# Reshaping a minibinder at the surface of a glyoxalase

The surface covered by the binder consisted of an exposed β-strand, the polar loop following it and a hydrophobic patch on a nearby helix. It belonged to a glyoxalase from Eubacteriales, and a 67-residue minibinder lay against it with its first helix and third strand.

Target sequence: MRLKNILIVVKDIEKSRKFYQDLFGIEMVLDNDGNMILTEGLVLQDEKIWRSFLDRDIIPKSNSCELYFEEQDIEAFVEKLERLYPSIEYVNRLMTHSWGQRVIRFYDLDGNLIEVGTPI

Starting binder sequence: SSAELRAAWLAATAAAEVLRREYEERKARGDPLRASEPVSFQVAGYRVTQRVEADGVVRTKFERLPQ

All structures and outcomes here came from computer predictions, and no affinity was measured.

In the starting model, the binder's third strand paired backbone to backbone with target Val29 and Asp31. Its helix lay across target Leu30, Asn32 and Phe53. Each round changed the running best, initially this starting design, and was compared with it. Headings name the binder residues changed.

## Round 1: glutamate 17 to valine and arginine 20 to asparagine

Predicted binding was essentially unchanged. On the binder's helix, Glu17 had formed a salt bridge with target Lys4, and Arg20 had rested against target Val29. Neither shorter replacement kept a steady contact, suggesting that these interactions contributed little. The starting design remained the running best.

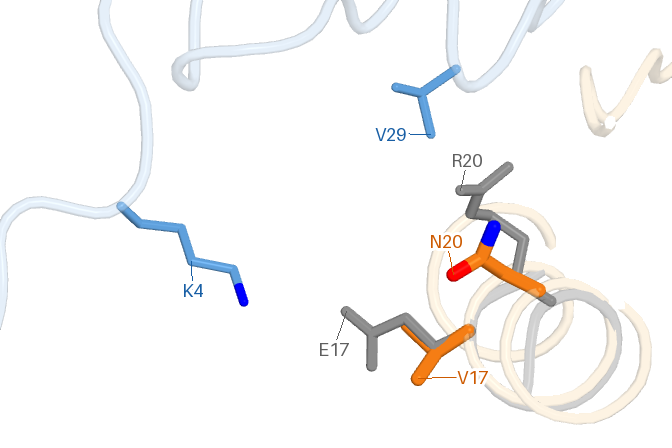
Glutamate 17 to valine and arginine 20 to asparagine near Lys4 and Val29, with old side chains gray, new ones orange and target residues blue. Dashes in these pictures mark polar contacts in a single prediction; a bond that most other predictions lack is treated as absent in the text.

## Round 2: arginine 59 to histidine and threonine 60 to isoleucine

The pair reduced predicted binding and was dropped. On the third strand, Arg59 had formed a salt bridge with target Asp31, while Thr60 hydrogen-bonded to the Asp31 backbone and to target Asn32. Isoleucine has no polar group to replace threonine's hydroxyl, which may have mattered, but the variant could not be placed reliably.

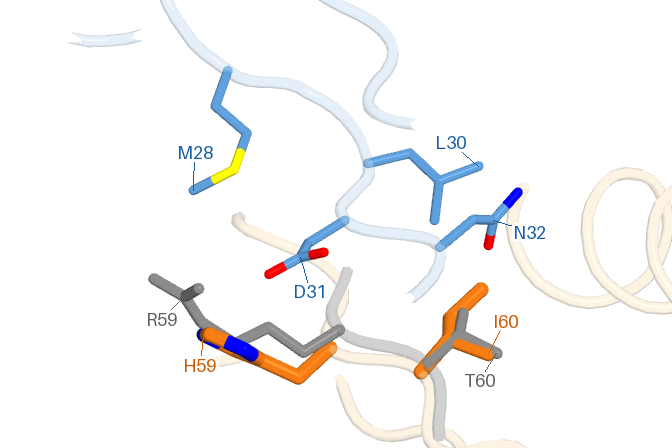
Arginine 59 to histidine and threonine 60 to isoleucine, overlaid on the earlier pose near target Leu30, Asp31 and Asn32.

## Round 3: valine 58 to asparagine and arginine 59 to methionine

Predicted binding was reduced, and neither change was kept. Binder Val58 had paired with the target strand and covered Leu30. Asparagine is more polar and less suited to strands, and methionine cannot form a salt bridge with target Asp31. With the modelled pose uncertain, these remained only possible explanations.

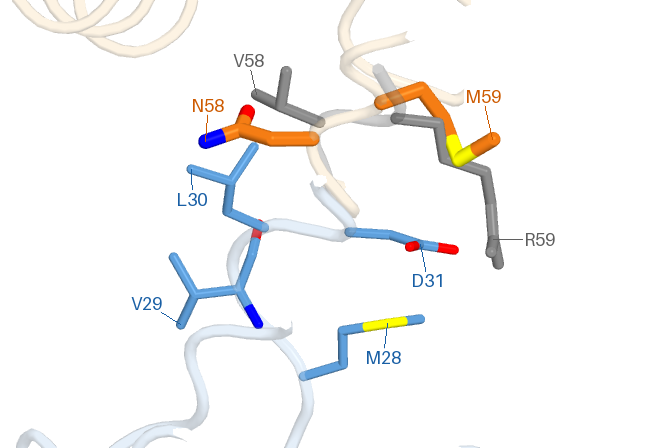
Valine 58 to asparagine and arginine 59 to methionine, overlaid on the earlier pose beside target Val29, Leu30 and Asp31.

## Round 4: arginine 20 to alanine and phenylalanine 62 to arginine

These changes left predicted binding about the same and were not retained. On the third strand, Phe62 had leaned on target Asn32 and Asp33, whereas Arg62 hydrogen-bonded to Asp33 through both backbone and side chain. Meanwhile, Ala20 lost touch with target Val29, and binder Thr13 with target Leu30. Gains and losses may have cancelled.

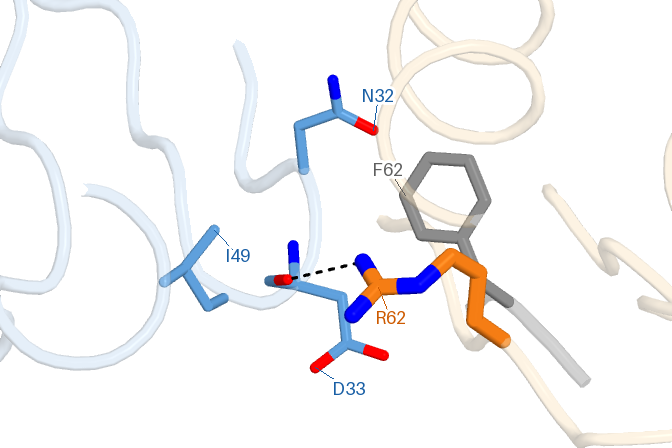
Phenylalanine 62 to arginine beside target Asn32, Asp33 and Ile49.

## Round 5: tryptophan 9 to tyrosine and arginine 59 to histidine

Predicted binding held steady, so the starting design stayed. On the helix, Tyr9 preserved tryptophan's contacts with target Asn32 and Asn35, reached Ile49 and Phe53, and hydrogen-bonded to the Asp33 backbone. His59 lay against target Asp31 without a salt bridge. Its tolerance here pointed tentatively to Ile60 as the problem in round 2.

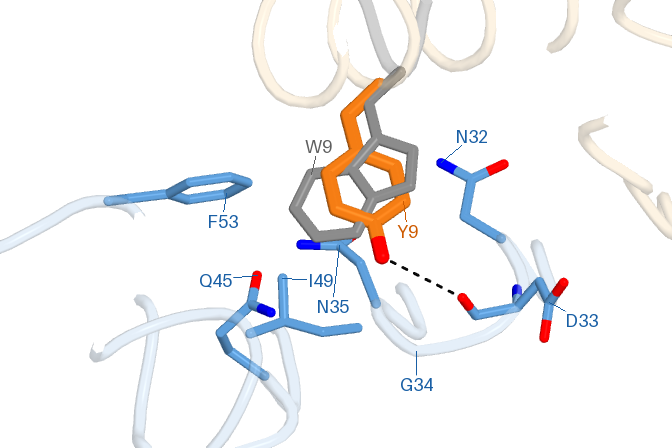
Tryptophan 9 to tyrosine among target Asn32, Asp33, Asn35, Ile49 and Phe53.

## Round 6: threonine 60 to asparagine

This change improved predicted binding and gave a new running best. Like threonine, Asn60 hydrogen-bonded to the target's Asp31 backbone and to Asn32, though it packed less against Asn32. Binder Lys61 also gained a salt bridge with target Asp33. The amide may have let the strand sit more favorably against this polar loop.

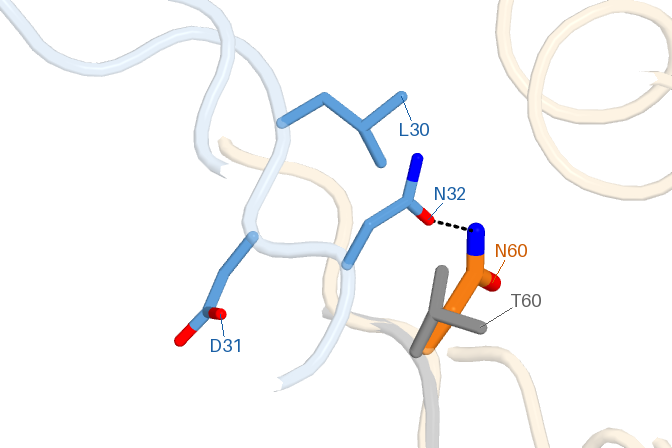
Threonine 60 to asparagine beside target Leu30, Asp31 and Asn32.

## Round 7: tryptophan 9 to methionine and phenylalanine 62 to arginine

Predicted binding was greatly improved, and both changes were carried forward. In the running best, Trp9 had hydrogen-bonded to the target's Asn32 backbone and touched Asn32, Asn35, Gln45 and Ile49. Flexible, nonpolar Met9 settled against Ile49 and Phe53, while its own backbone bonded to Asn32.

Arg62 exchanged phenylalanine's packing for hydrogen bonds with target Asp33, and the salt bridge from binder Lys61 disappeared. Each new side chain seemed to match its surroundings, but neither could take sole credit, especially as Arg62 had brought no net gain in round 4.

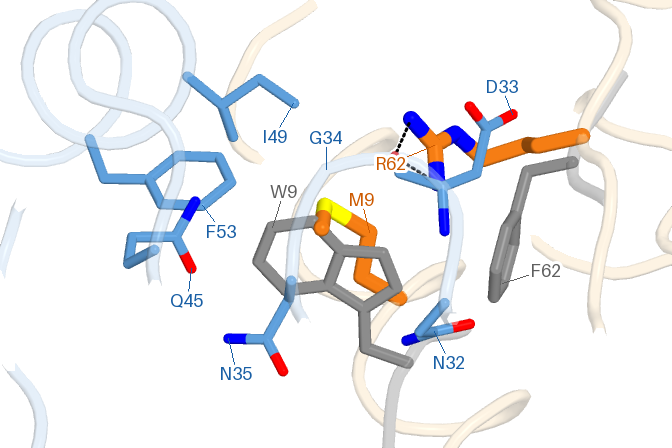
Tryptophan 9 to methionine and phenylalanine 62 to arginine near target Asn32, Asp33, Ile49 and Phe53.

## Round 8: methionine 9 to leucine and alanine 12 to lysine

Predicted binding was sharply reduced, and the pair was discarded. Branched leucine might have fitted target Ile49 and Phe53 less well than methionine, or lysine might have crowded target Asn32, which Ala12 had only grazed from the helix. No dependable pose emerged to distinguish these possibilities.

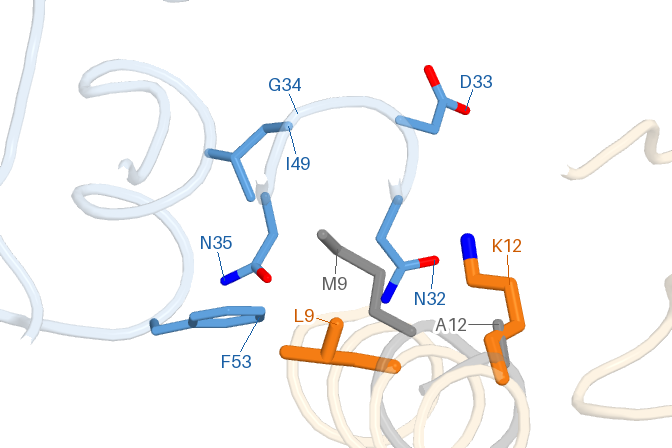
Methionine 9 to leucine and alanine 12 to lysine near target Asn32, Ile49 and Phe53.

## Round 9: valine 57 to phenylalanine and valine 58 to proline

A large reduction in predicted binding ruled out this pair. Phe57 kept valine's contact with target Met28 and added Val29. Pro58 still bonded to target Asp31 but lost the backbone bond to Val29, as expected of a residue with no amide hydrogen. Binder Glu17 also lost its salt bridge. Disrupted strand pairing was a likely contributor.

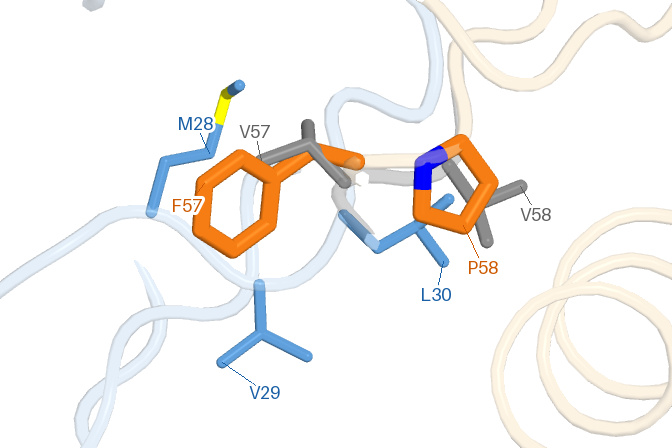
Valine 57 to phenylalanine and valine 58 to proline along target Met28, Val29 and Leu30.

## Round 10: methionine 9 to tyrosine and arginine 62 to leucine

These changes greatly reduced predicted binding and were set aside. Tyr9 touched target Ile49 and Phe53, as methionine had, and also the polar loop. Leu62 bonded to target Asp33 through its backbone but lacked arginine's side-chain bond to the Asp33 backbone. Added contacts, including a restored salt bridge from binder Lys61, evidently did not compensate.

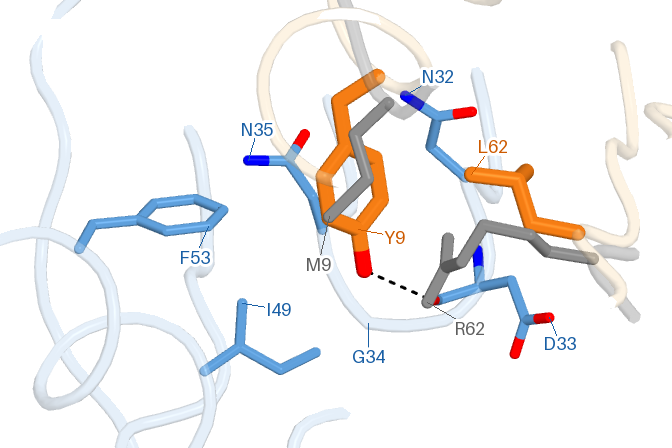
Methionine 9 to tyrosine and arginine 62 to leucine near target Asn32, Asp33, Ile49 and Phe53.

## Round 11: arginine 59 to leucine and arginine 62 to lysine

Predicted binding was much reduced, leaving the running best in place. Leu59 gave up the salt bridge with target Asp31. Lys62, however, kept hydrogen bonds to the target loop and added a salt bridge with Asp33. The contacts therefore cast more suspicion on position 59, although neither change was tested alone.

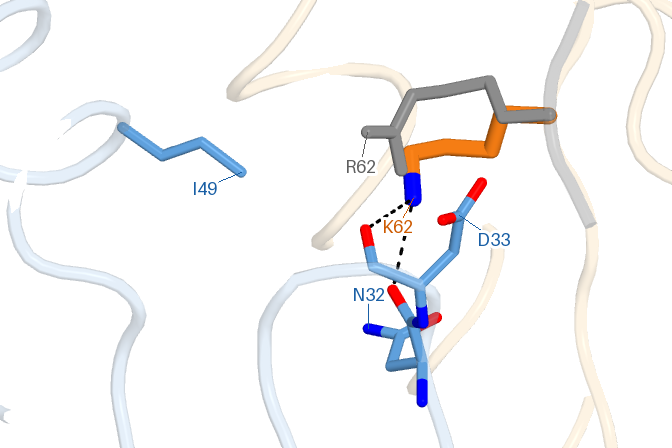
Arginine 62 to lysine beside target Asn32, Asp33 and Ile49.

## Round 12: glutamate 17 to arginine and arginine 59 to glutamine

Here predicted binding was strongly reduced, and both changes were rejected. Arg17 put positive charge beside target Lys4, replacing attraction with likely repulsion. Gln59 only brushed target Met28 and Asp31, losing the salt bridge, and binder Arg62 rearranged its loop bonds. Poorer charge matching plausibly explained the loss.

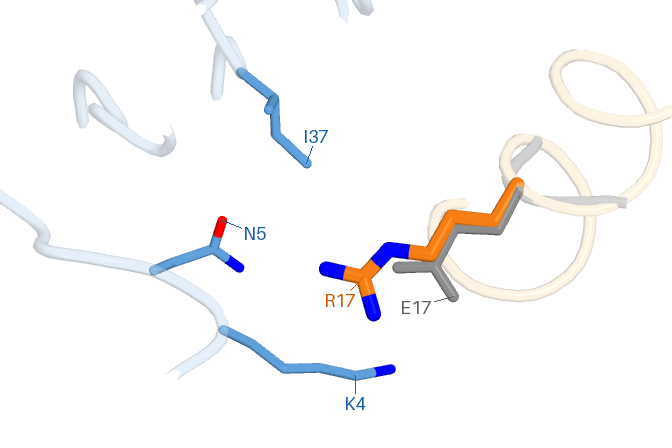
Glutamate 17 to arginine near target Lys4, Asn5 and Ile37.

## Round 13: glutamate 17 to glutamine

Predicted binding was effectively unchanged, and Glu17 stayed. Neutral Gln17 lost the salt bridge and made only glancing contact with target Lys4 and Ile37. As in round 1, that charge pair appeared dispensable.

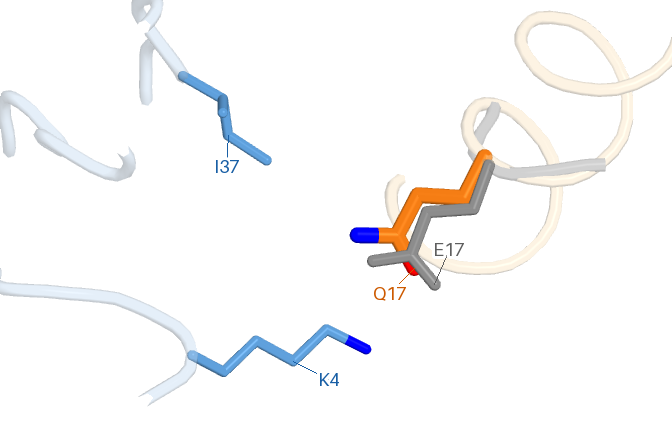
Glutamate 17 to glutamine near target Lys4 and Ile37.

## Round 14: leucine 5 to tryptophan and methionine 9 to tyrosine

The combination markedly reduced predicted binding and was not kept. On the helix, Trp5 extended leucine's contact with target Phe53 to Ile49. Tyr9 left both residues for target Asn32 and Asn35, and binder Arg6 lost contact with Phe53. Despite new contacts from binder Ser2 and Arg62, the bulky rings may have competed for space.

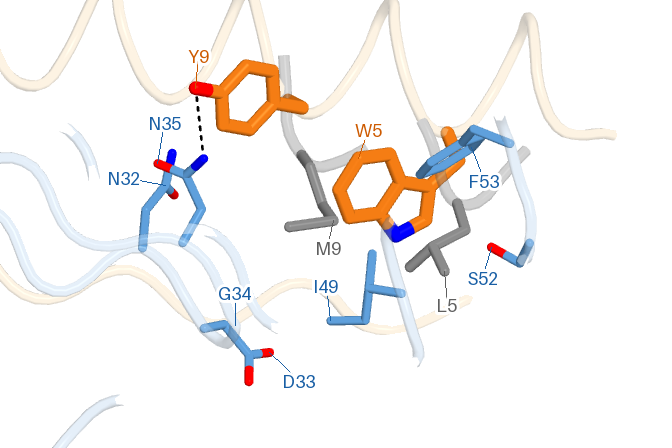
Leucine 5 to tryptophan and methionine 9 to tyrosine around target Asn35, Ile49 and Phe53.

## Round 15: leucine 5 to isoleucine and lysine 61 to histidine

Predicted binding was reduced, so the running best stood. Ile5 still touched target Phe53, and His61 hydrogen-bonded to target Asp33, which lysine had scarcely reached. However, binder Met9 traded its contact with target Ile49 for Asn35. That shift away from the hydrophobic patch may have outweighed the new bond.

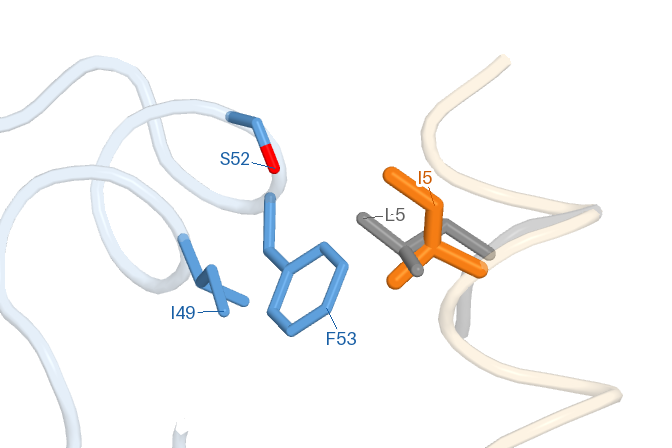
Leucine 5 to isoleucine beside target Ile49, Ser52 and Phe53.

## Round 16: valine 58 to isoleucine and lysine 61 to arginine

These changes left predicted binding largely unchanged and were not adopted. Ile58, β-branched and nonpolar like valine, preserved the strand pairing and the contact with target Leu30. Arg61 remained as marginal to target Asp33 as lysine had been.

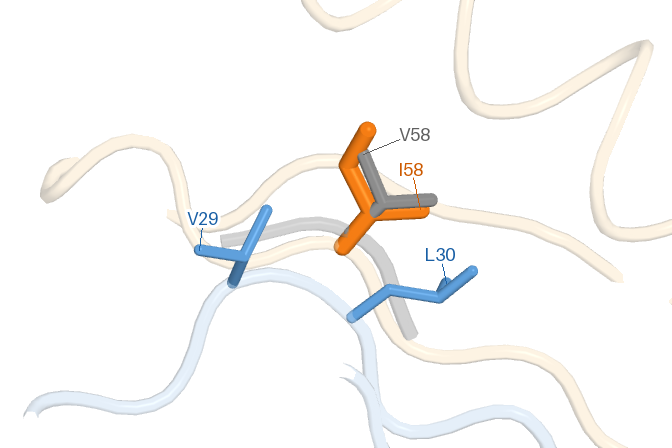
Valine 58 to isoleucine beside target Val29 and Leu30.

## Round 17: valine 57 to phenylalanine and arginine 62 to histidine

Predicted binding was heavily reduced, and the pair was abandoned. Phenylalanine added bulk where valine had met target Met28, while the shorter histidine might not have reproduced arginine's bonding to target Asp33. The pose was too uncertain to assign a cause.

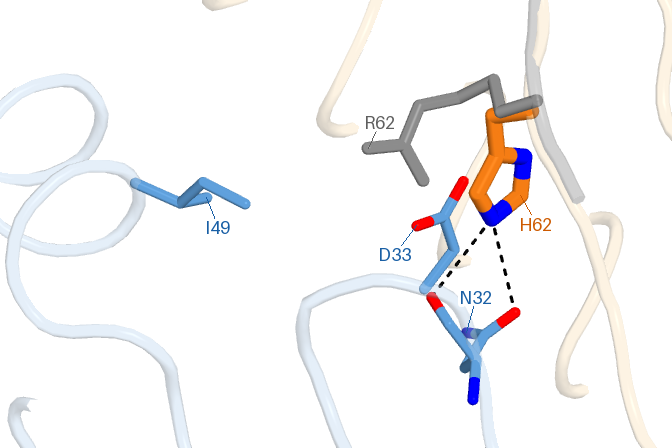
Arginine 62 to histidine near target Asn32, Asp33 and Ile49.

## Round 18: arginine 20 to glutamine and valine 52 to isoleucine

The pair improved predicted binding and became the running best. Where arginine had simply rested on target Val29, Gln20 hydrogen-bonded to its backbone, a natural partner for an amide. Position 52, on the binder's second strand, had no steady target contact before or after. The new bond offered one explanation, but an indirect effect of Ile52 remained possible.

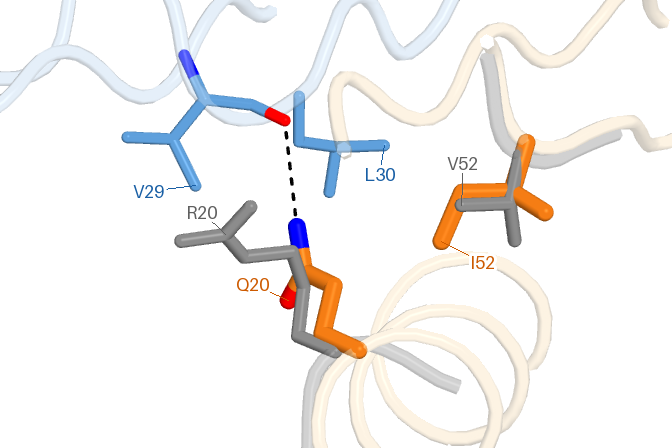
Arginine 20 to glutamine and valine 52 to isoleucine, shown with target Val29 and Leu30.

## What this target wants from a binder

The best design came from round 18 and carried Met9, Gln20, Ile52, Asn60 and Arg62. Its predicted binding was greatly improved over the start, and its interface was modelled with confidence.

Final binder sequence: SSAELRAAMLAATAAAEVLQREYEERKARGDPLRASEPVSFQVAGYRVTQRIEADGVVRNKRERLPQ

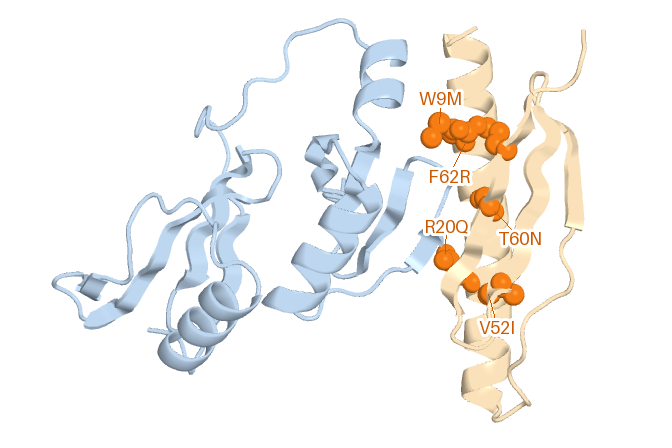
The final complex, with the target pale blue, the binder pale orange and side chains differing from the start as orange spheres.

The predictions favored intact backbone pairing between binder positions 58 and 60 and target Val29 and Asp31. Valine or isoleucine at 58 covered target Leu30, alongside binder Thr13 and Ala16, while Val57 met target Met28. Against the target's hydrophobic Ile49 and Phe53, the preferred combination was binder Leu5 and flexible Met9.

Polar target groups were best met by binder Arg59 at Asp31, Asn60 at Asn32, Arg62 at Asp33 and Gln20 at the Val29 backbone. Of these, only Asn60 showed its benefit as a single change. Binder position 17 tolerated neutral side chains.

The predictions argued against proline or asparagine at binder position 58, phenylalanine at 57, nonpolar replacements at 59, 60 or 62, large rings at both 5 and 9, and positive charge facing target Lys4. These warnings all came from paired changes, so each was less certain on its own.